# A nanobody against a Streptomyces VOC domain-containing protein

The nanobody covers a patch of a Streptomyces VOC domain-containing protein where strands and a tryptophan-bearing helix expose hydrophobic side chains among charged residues and loops.

Target sequence: MPHLDFYAHVATRGDVLGVGIGAQPADWEAALGTDFLDVEDRGLLRRDYGLVELSFQEDDGAWPCFGVSVQVHRLRQGTESSVPAALRGVYGAFKARPGFEGLATAIAERGCSVEAETDGNGTAGDMHRYRVPESGVTIFVCADEEDAQGQSGEIWRLSVPPTWWREAG

Starting nanobody: QVQLQESGGGLVQPGGSLRLSCAASGSIIYGLAVGWYRQAPGKQRELVAAITPYGDTYYADSVKGRFTISRDNAKNTVYLQMNSLKPEDTAVYYCTASRGTGKVLYWGQGTQVTVSS

Folding the sequences together gives this model.
């Protein structure tokens, strides 16, 4: 399942090419390059590399990363335009509609587990949520079989949360 | 300058529901993570649920599947829906606002939740 190796790495390690939560914008540029769009508002910076979207917040003159989002659904609009060259160089080809069942297998092969997550209101809408307890990563999976945007079982997004949530625990 | 006002606490029977609200003054909740902590008598304060500025959520294992955090940016308010309440959920619940990296900037005064038969 080589086309899932990137997602399995993120889901089990919580980083992208060795860069993750707490890293500065310059560290991310060193890993992913400069082909991004930035939006800054009131000390909050969102950096968009297409497949990978990063959140930074100003704190005492630094800009530590507090969130990493892998926007898998964007691949449906073009894998070459959505995937940073650095990731294609390491992981090879990316598929437009990767499946969750294969990803869950790849996570298990790496010694991590996947738990279904329900909130108090249930999984309302088009998404099922899963968590990898070892990393804190959440995986969003399409649930709506009638939605032309995605089919049941397709990966929608991965989210790497701030590490302090795990440490507060 | 930021004030967080919790509401919605009270007395409820086991299996019941409550919805806590955390309203912030101004538009300061924009750009901040919001957490709900609780502290039972004689116990350490614990993080129960949190939501980032971009809508990613965290739940403690003890409440997963029963509690839901949500955010209404137009009202500058965060909610904690608490279902299937147990006596072990009895605590003072505190709303917090923090940087995305975890630095807590503001604490609410707390609202009591009591679950008893």
């Amino acid at each position: 399942m080589p086309h899932l190796d990137f997602y399995a790495h993120v889901a089990t390690r919580g980083d992208v090419l060795g860069v993750g939560i707490g890293a500065q914008p310059a560290d991310w540029e060193a890993a992913l390059g400069t082909d991004f769009l930035d939006v800054e508002d009131r000390g909050l910076l969102r950096r968009d590399y297409g497949l990978v979207e990063l959140s930074f917040q100003e704190d005492d003159g630094a800009w530590p990363c507090f969130g990493v989002s892998v926007q898998v659904h964007r691949l449906r609009q073009g894998t070459e335009s959505s995937v940073p060259a650095a990731l294609r160089g390491v992981y090879g080809a990316f598929k437009a509609r990767p499946g969750f069942e294969g990803l869950a297998t790849a996570i298990a092969e790496r010694g991590c587990s996947v738990e279904a997550e329900t909130d108090g209101n249930g999984t309302a809408g088009d998404m099922h949520r899963y968590r990898v307890p070892e990393s804190g990563v959440t995986i969003f999976v399409c649930a709506d079989e009638e939605d032309a945007q995605g089919q049941s079982g397709e990966i929608w997004r991965l989210s790497v949360p701030p590490t302090w949530w795990r440490e507060a625990g | 300058q930021v004030q967080l006002q919790e509401s919605g606490g009270g007395l409820v029977q086991p299996g019941g529901s409550l919805r806590l609200s955390c309203a912030a003054s101004g538009s300061i909740i924009y750009g901040l993570a919001v957490g709900w902590y609780r502290q039972a008598p004689g116990k350490q304060r614990e993080l129960v649920a949190a939501i980032t500025p971009y809508g990613d959520t965290y739940y403690a294992d003890s409440v997963k599947g029963r509690f839901t955090i949500s955010r209404d940016n137009a009202k500058n308010t965060v909610y904690l829906q608490m279902n299937s309440l147990k006596p072990e959920d009895t605590a003072v619940y505190y709303c917090t606002a923090s940087r995305g990296t975890g630095k807590v900037l503001y604490w609410g005064q707390g609202t009591q939740v009591t679950v008893s038969s």

Every structure and binding outcome here is computed, not measured. Numbering runs sequentially along each chain, without an antibody scheme. Replacements are always in the binder, and each variant is built on and compared with the template, the best design so far.

## The binding loops across the site

The predicted affinity conferred by Y54H, Y58G and K103I falls far below the template's. In the template, CDR2's Y54 lies against target L44, R46, S55 and F66, Y58 rests on target W165, and CDR3's K103 forms salt bridges with target D59 and D60. The variant has no reliable placement. Lost aromatic surface and lost charge are both plausible causes.

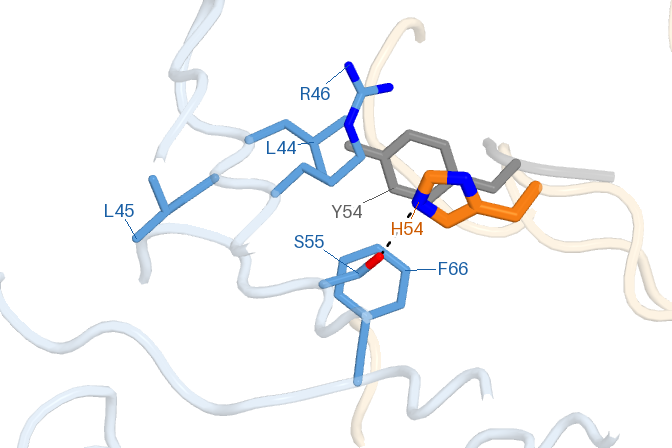
Y54H near target L44, R46, S55 and F66, with the old side chain gray, the new one orange and target residues blue. Each close-up shows one of several predicted models, with close polar atoms joined by dashes; a bond that most other predictions lack is treated as absent in the text.

The combination Y30W, R99Y and G102A is predicted to reduce affinity sharply. CDR1's Y30 originally contacts target R42 and hydrogen-bonds to D41. In CDR3, R99 lies along target Q57 and pairs with D59, while G102 grazes target W164. The variant cannot be positioned confidently, so the loss of the charge pair remains only one possible explanation.

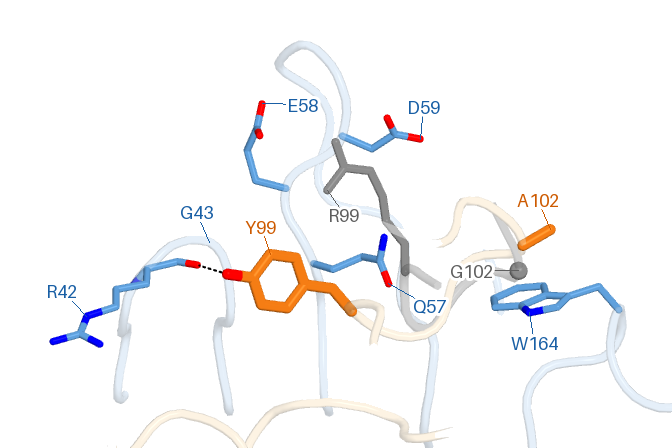
R99Y and G102A near target Q57, E58, D59 and W164.

The variant with T57R and G100R is expected to bind far less tightly than the template. CDR2's T57 hydrogen-bonds to target R129, and the backbone of G100 bonds to target Q57 and W164. No dependable complex emerges. One new arginine may be repelled by R129, and the other may crowd a close backbone approach.

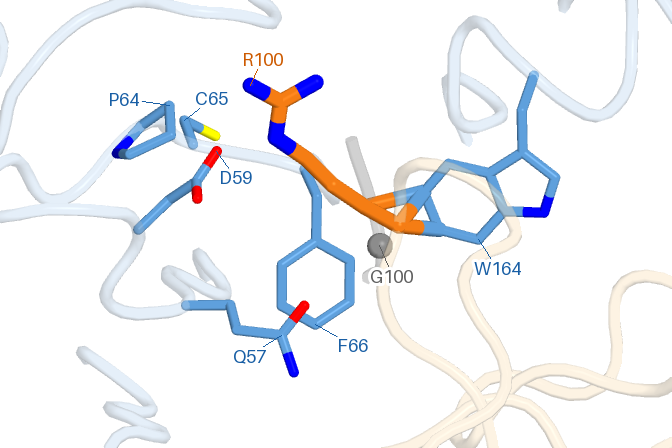
G100R near target Q57, P64, F66 and W164.

Should the binder carry G31V and T101V, its predicted affinity drops steeply. The template uses backbone hydrogen bonds from G31 to target Q57 and from T101 to target W164, with T101 also touching target P64. This variant's position is again uncertain. Branched valine may fit poorly where glycine sat, or the threonine hydroxyl may be missed.

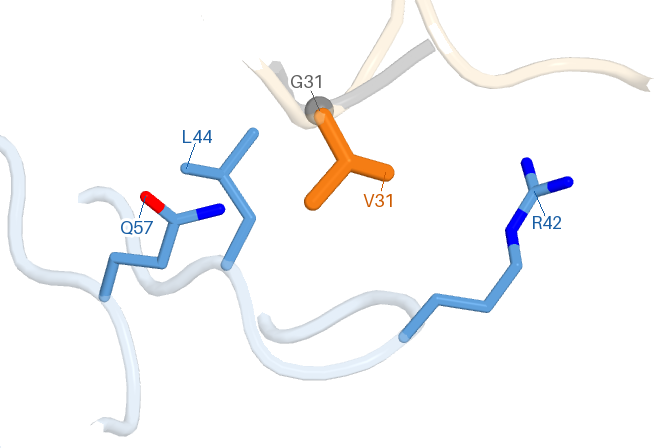
G31V near target R42, L44 and Q57, with the variant laid onto the earlier design's pose.

## Around target F66 and W164

With Y58N and G100A, predicted binding holds about steady. N58 keeps tyrosine's contact with target W165 and adds a hydrogen bond to R131. A100 preserves the backbone bonds to target Q57 and W164, and its methyl group reaches F66. Peripheral contacts with target D41, E117 and G120 are lost, so gains and losses may cancel. The template stays.

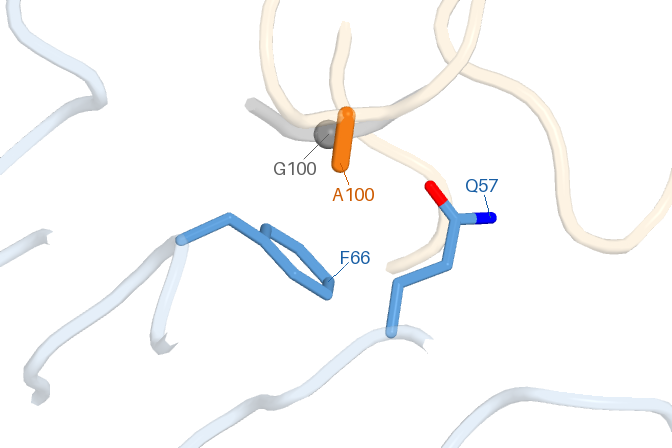
G100A beside target Q57 and F66.

The predicted affinity conferred by G100F and K103R trails the template's. F100 retains the backbone bonds and touches target F66 and P162, but R103 lacks lysine's salt bridges to target D59 and D60. Binder P53 also loses target F66, and Y54 loses L44. The large ring may displace CDR2, although the lost salt bridges could matter as well.

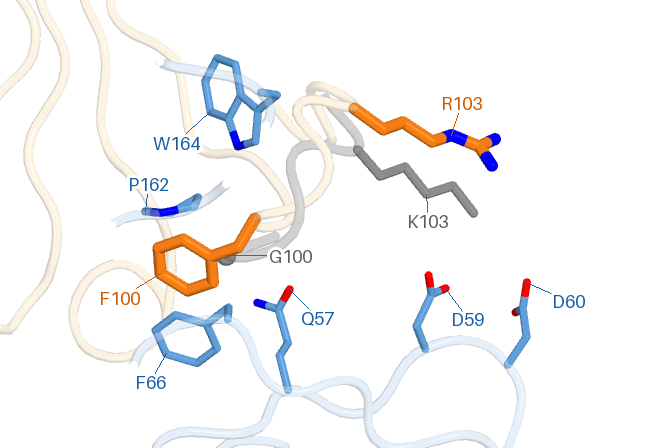
G100F and K103R near target D59, D60, F66 and P162.

Y54F is predicted to be roughly neutral for affinity. Phenylalanine meets the same target residues as tyrosine, L44, R46, S55 and F66, and binder T57 gains a backbone bond to target R129. This lone replacement suggests that the hydroxyl is dispensable when the ring remains. The template keeps Y54.

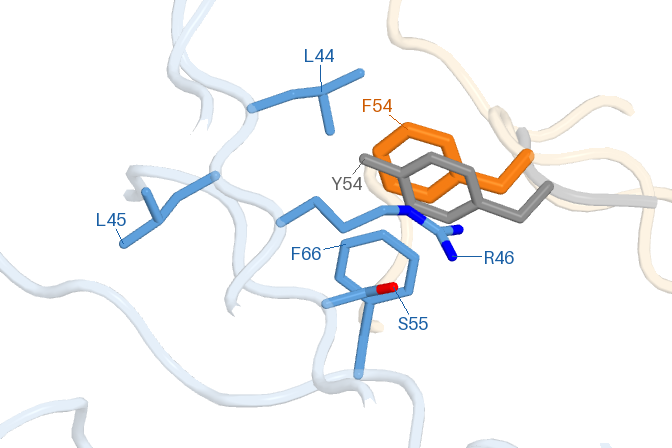
Y54F beside target L44, R46, S55 and F66.

The variant with S98R and G100A is modelled as binding more tightly than the template. Where CDR3's S98 only brushes target W164, arginine lies against it, a good match because a long, positively charged side chain can interact favorably with an aromatic face. A100 again reaches target F66. Binder A33 and A50 gain contact with W164, while T52 loses W165 and T101 loses its backbone bond to W164. Fuller enclosure of the tryptophan may explain the gain. Both replacements enter the template.

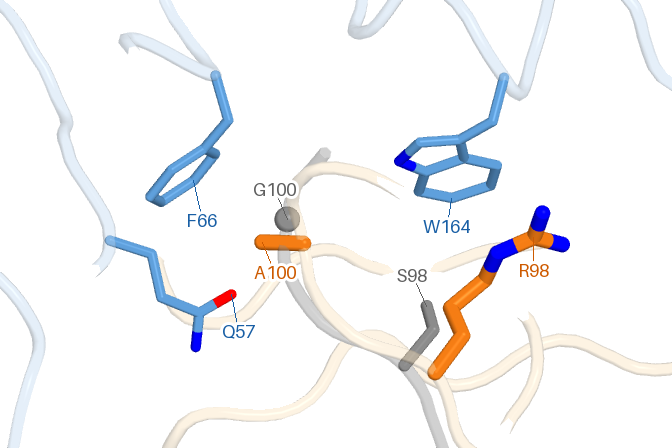
G100A and S98R beside target Q57, F66 and W164.

## The hydrophobic patches facing CDR2 and CDR3

Should the binder carry Y54E and R98W, its affinity is expected to fall greatly. No trustworthy arrangement replaces the contacts of Y54 with the target's L44 and F66 patch and of R98 with target W164. Despite nearby target R46, glutamate may suit that partly hydrophobic patch poorly, and tryptophan may be too bulky at 98.

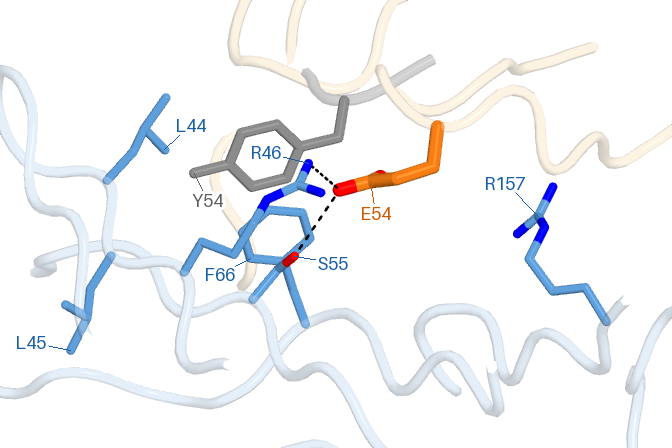
Y54E near target L44, R46, F66 and R157.

With R98D and T101S, predicted binding weakens greatly. The template sets R98 against target W164 and T101 against target P64, whereas the variant finds no convincing fit. Aspartate shortens the side chain and reverses its charge, and serine removes a methyl group, so either could undermine CDR3's hold.

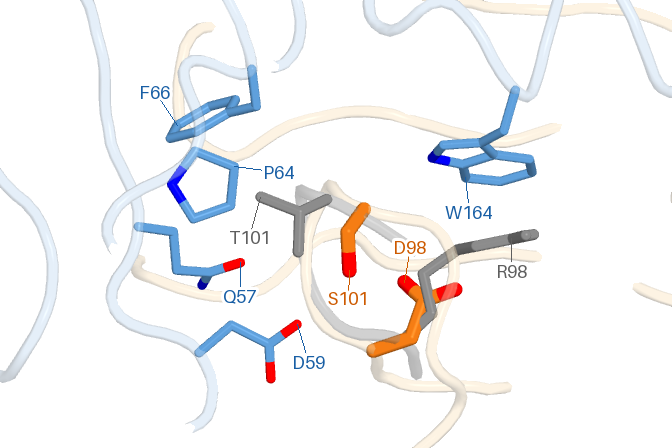
T101S and R98D near target D59, P64 and W164.

The predicted affinity conferred by P53A and R98K is below the template's. In CDR2, P53 touches target L44 and F66, but alanine reaches only L44. K98 still meets target W164. Binder A100 gains contact with target Q57, while T101 loses P64. Proline's bulk and rigidity, or arginine's flat charged end, may be missed. The template is unchanged.

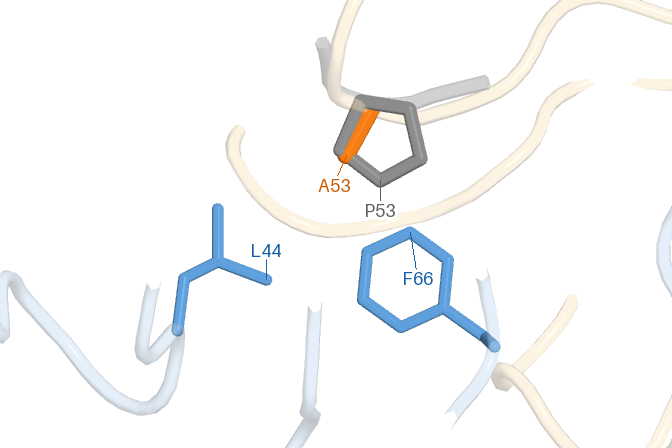
P53A beside target L44 and F66.

## The polar margins and their neighbors

G31N is predicted to enhance affinity. Asparagine keeps glycine's backbone bond to target Q57, adds a hydrogen bond to the backbone of R42 and contacts L44. Binder Y30 trades contact with target L44 for a bond to R42, while R99 gains a salt bridge to target D60 and T101 a bond to D59. The amide seems well suited to this exposed backbone, offering a bond that valine's side chain could not. N31 joins the template.

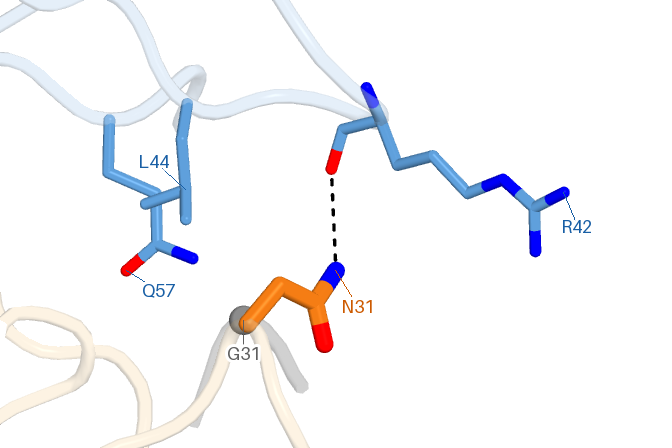
G31N beside target R42, L44 and Q57.

The variant with Y58N and R98T is predicted to bind far less tightly than the template. Y58 by now spans target P161, P162 and W165. Asparagine keeps W165 and bonds to R131, but abandons the prolines. T98 scarcely reaches target W164, and binder R99 swaps its bridge to target D60 for a bond to the E58 backbone. Since Y58N appeared earlier in a neutral variant, suspicion leans toward R98T, though the backgrounds differ.

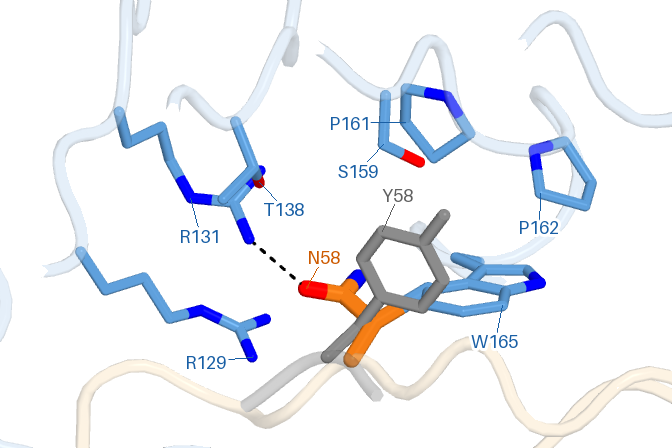
Y58N near target R131, P161, P162 and W165.

Should the binder carry I28S and Y30S, its predicted affinity rises. CDR1 position 28 only skims target R42 with either side chain. S30 keeps tyrosine's hydrogen bond to R42 but gives up the broader contact. Small polar residues may suit this edge, but the contacts do not explain the gain. Both serines are carried forward.

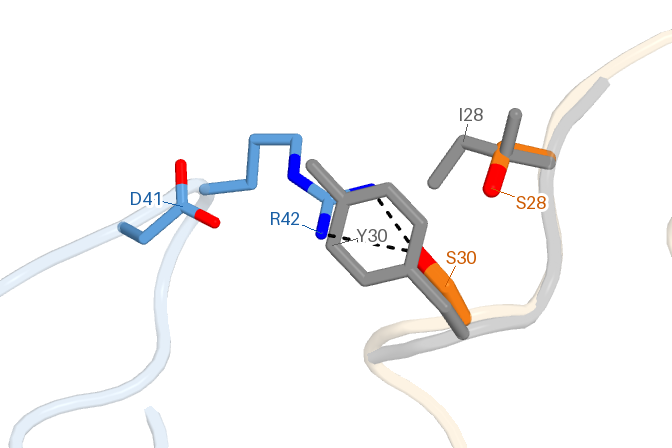
Y30S and I28S near target D41 and R42.

With T52V, Y59Q and R99K, predicted binding improves. CDR2's T52 hardly reaches target F66, whereas nonpolar V52 settles against W164. Position 59 gives up contact with target N121 and only grazes R129 and W165. K99 exchanges arginine's salt bridges to target D59 and D60 for one to E58, bonds to that residue's backbone and touches Q57. Binder D56 gains a bond to target S159, and K64 loses its bridge to E117. Better cover of W164 and the new charge pairing may both help. All three replacements are kept.

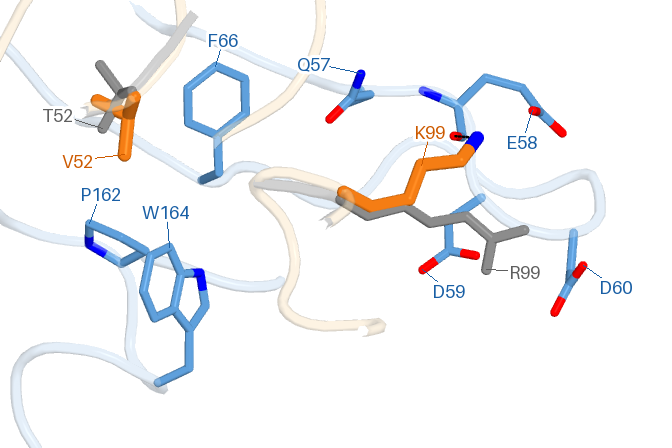
R99K and T52V near target Q57, E58, D59 and W164.

## The whole interface

The best design carries I28S, Y30S, G31N, T52V, Y59Q, S98R, R99K and G100A. It is predicted to bind far better than the starting nanobody, with a confidently modelled interface.

Final nanobody: QVQLQESGGGLVQPGGSLRLSCAASGSSISNLAVGWYRQAPGKQRELVAAIVPYGDTYQADSVKGRFTISRDNAKNTVYLQMNSLKPEDTAVYYCTARKATGKVLYWGQGTQVTVSS

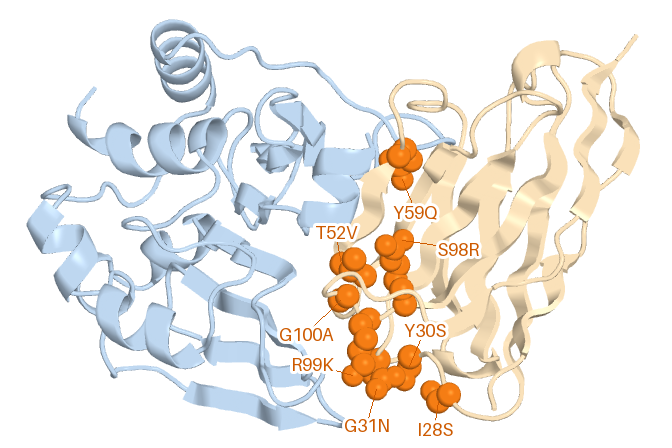
The final complex, with the target pale blue, the binder pale orange and side chains that differ from the start as orange spheres.

The predictions favor surrounding target W164 and W165 with binder A33, L47, A50, V52 and Y58, plus arginine at 98. Target L44 and F66 suit proline at binder position 53, tyrosine or phenylalanine at 54, and a small alanine at 100.

Around this core, they favor polar partners: binder S30 and N31 for target R42, a positive residue at 99 for the acidic stretch from E58 to D60, and T101 for D59. Binder D56 and D61 pair with target R157 and R131, and the framework bonds to the backbone of target T118 and G120, though those positions go untested.

The modelled results argue against bulky residues at binder position 100, losing the six-membered ring at 54 and replacing R98. Each warning comes from combined replacements, so the blame at any one position remains an inference.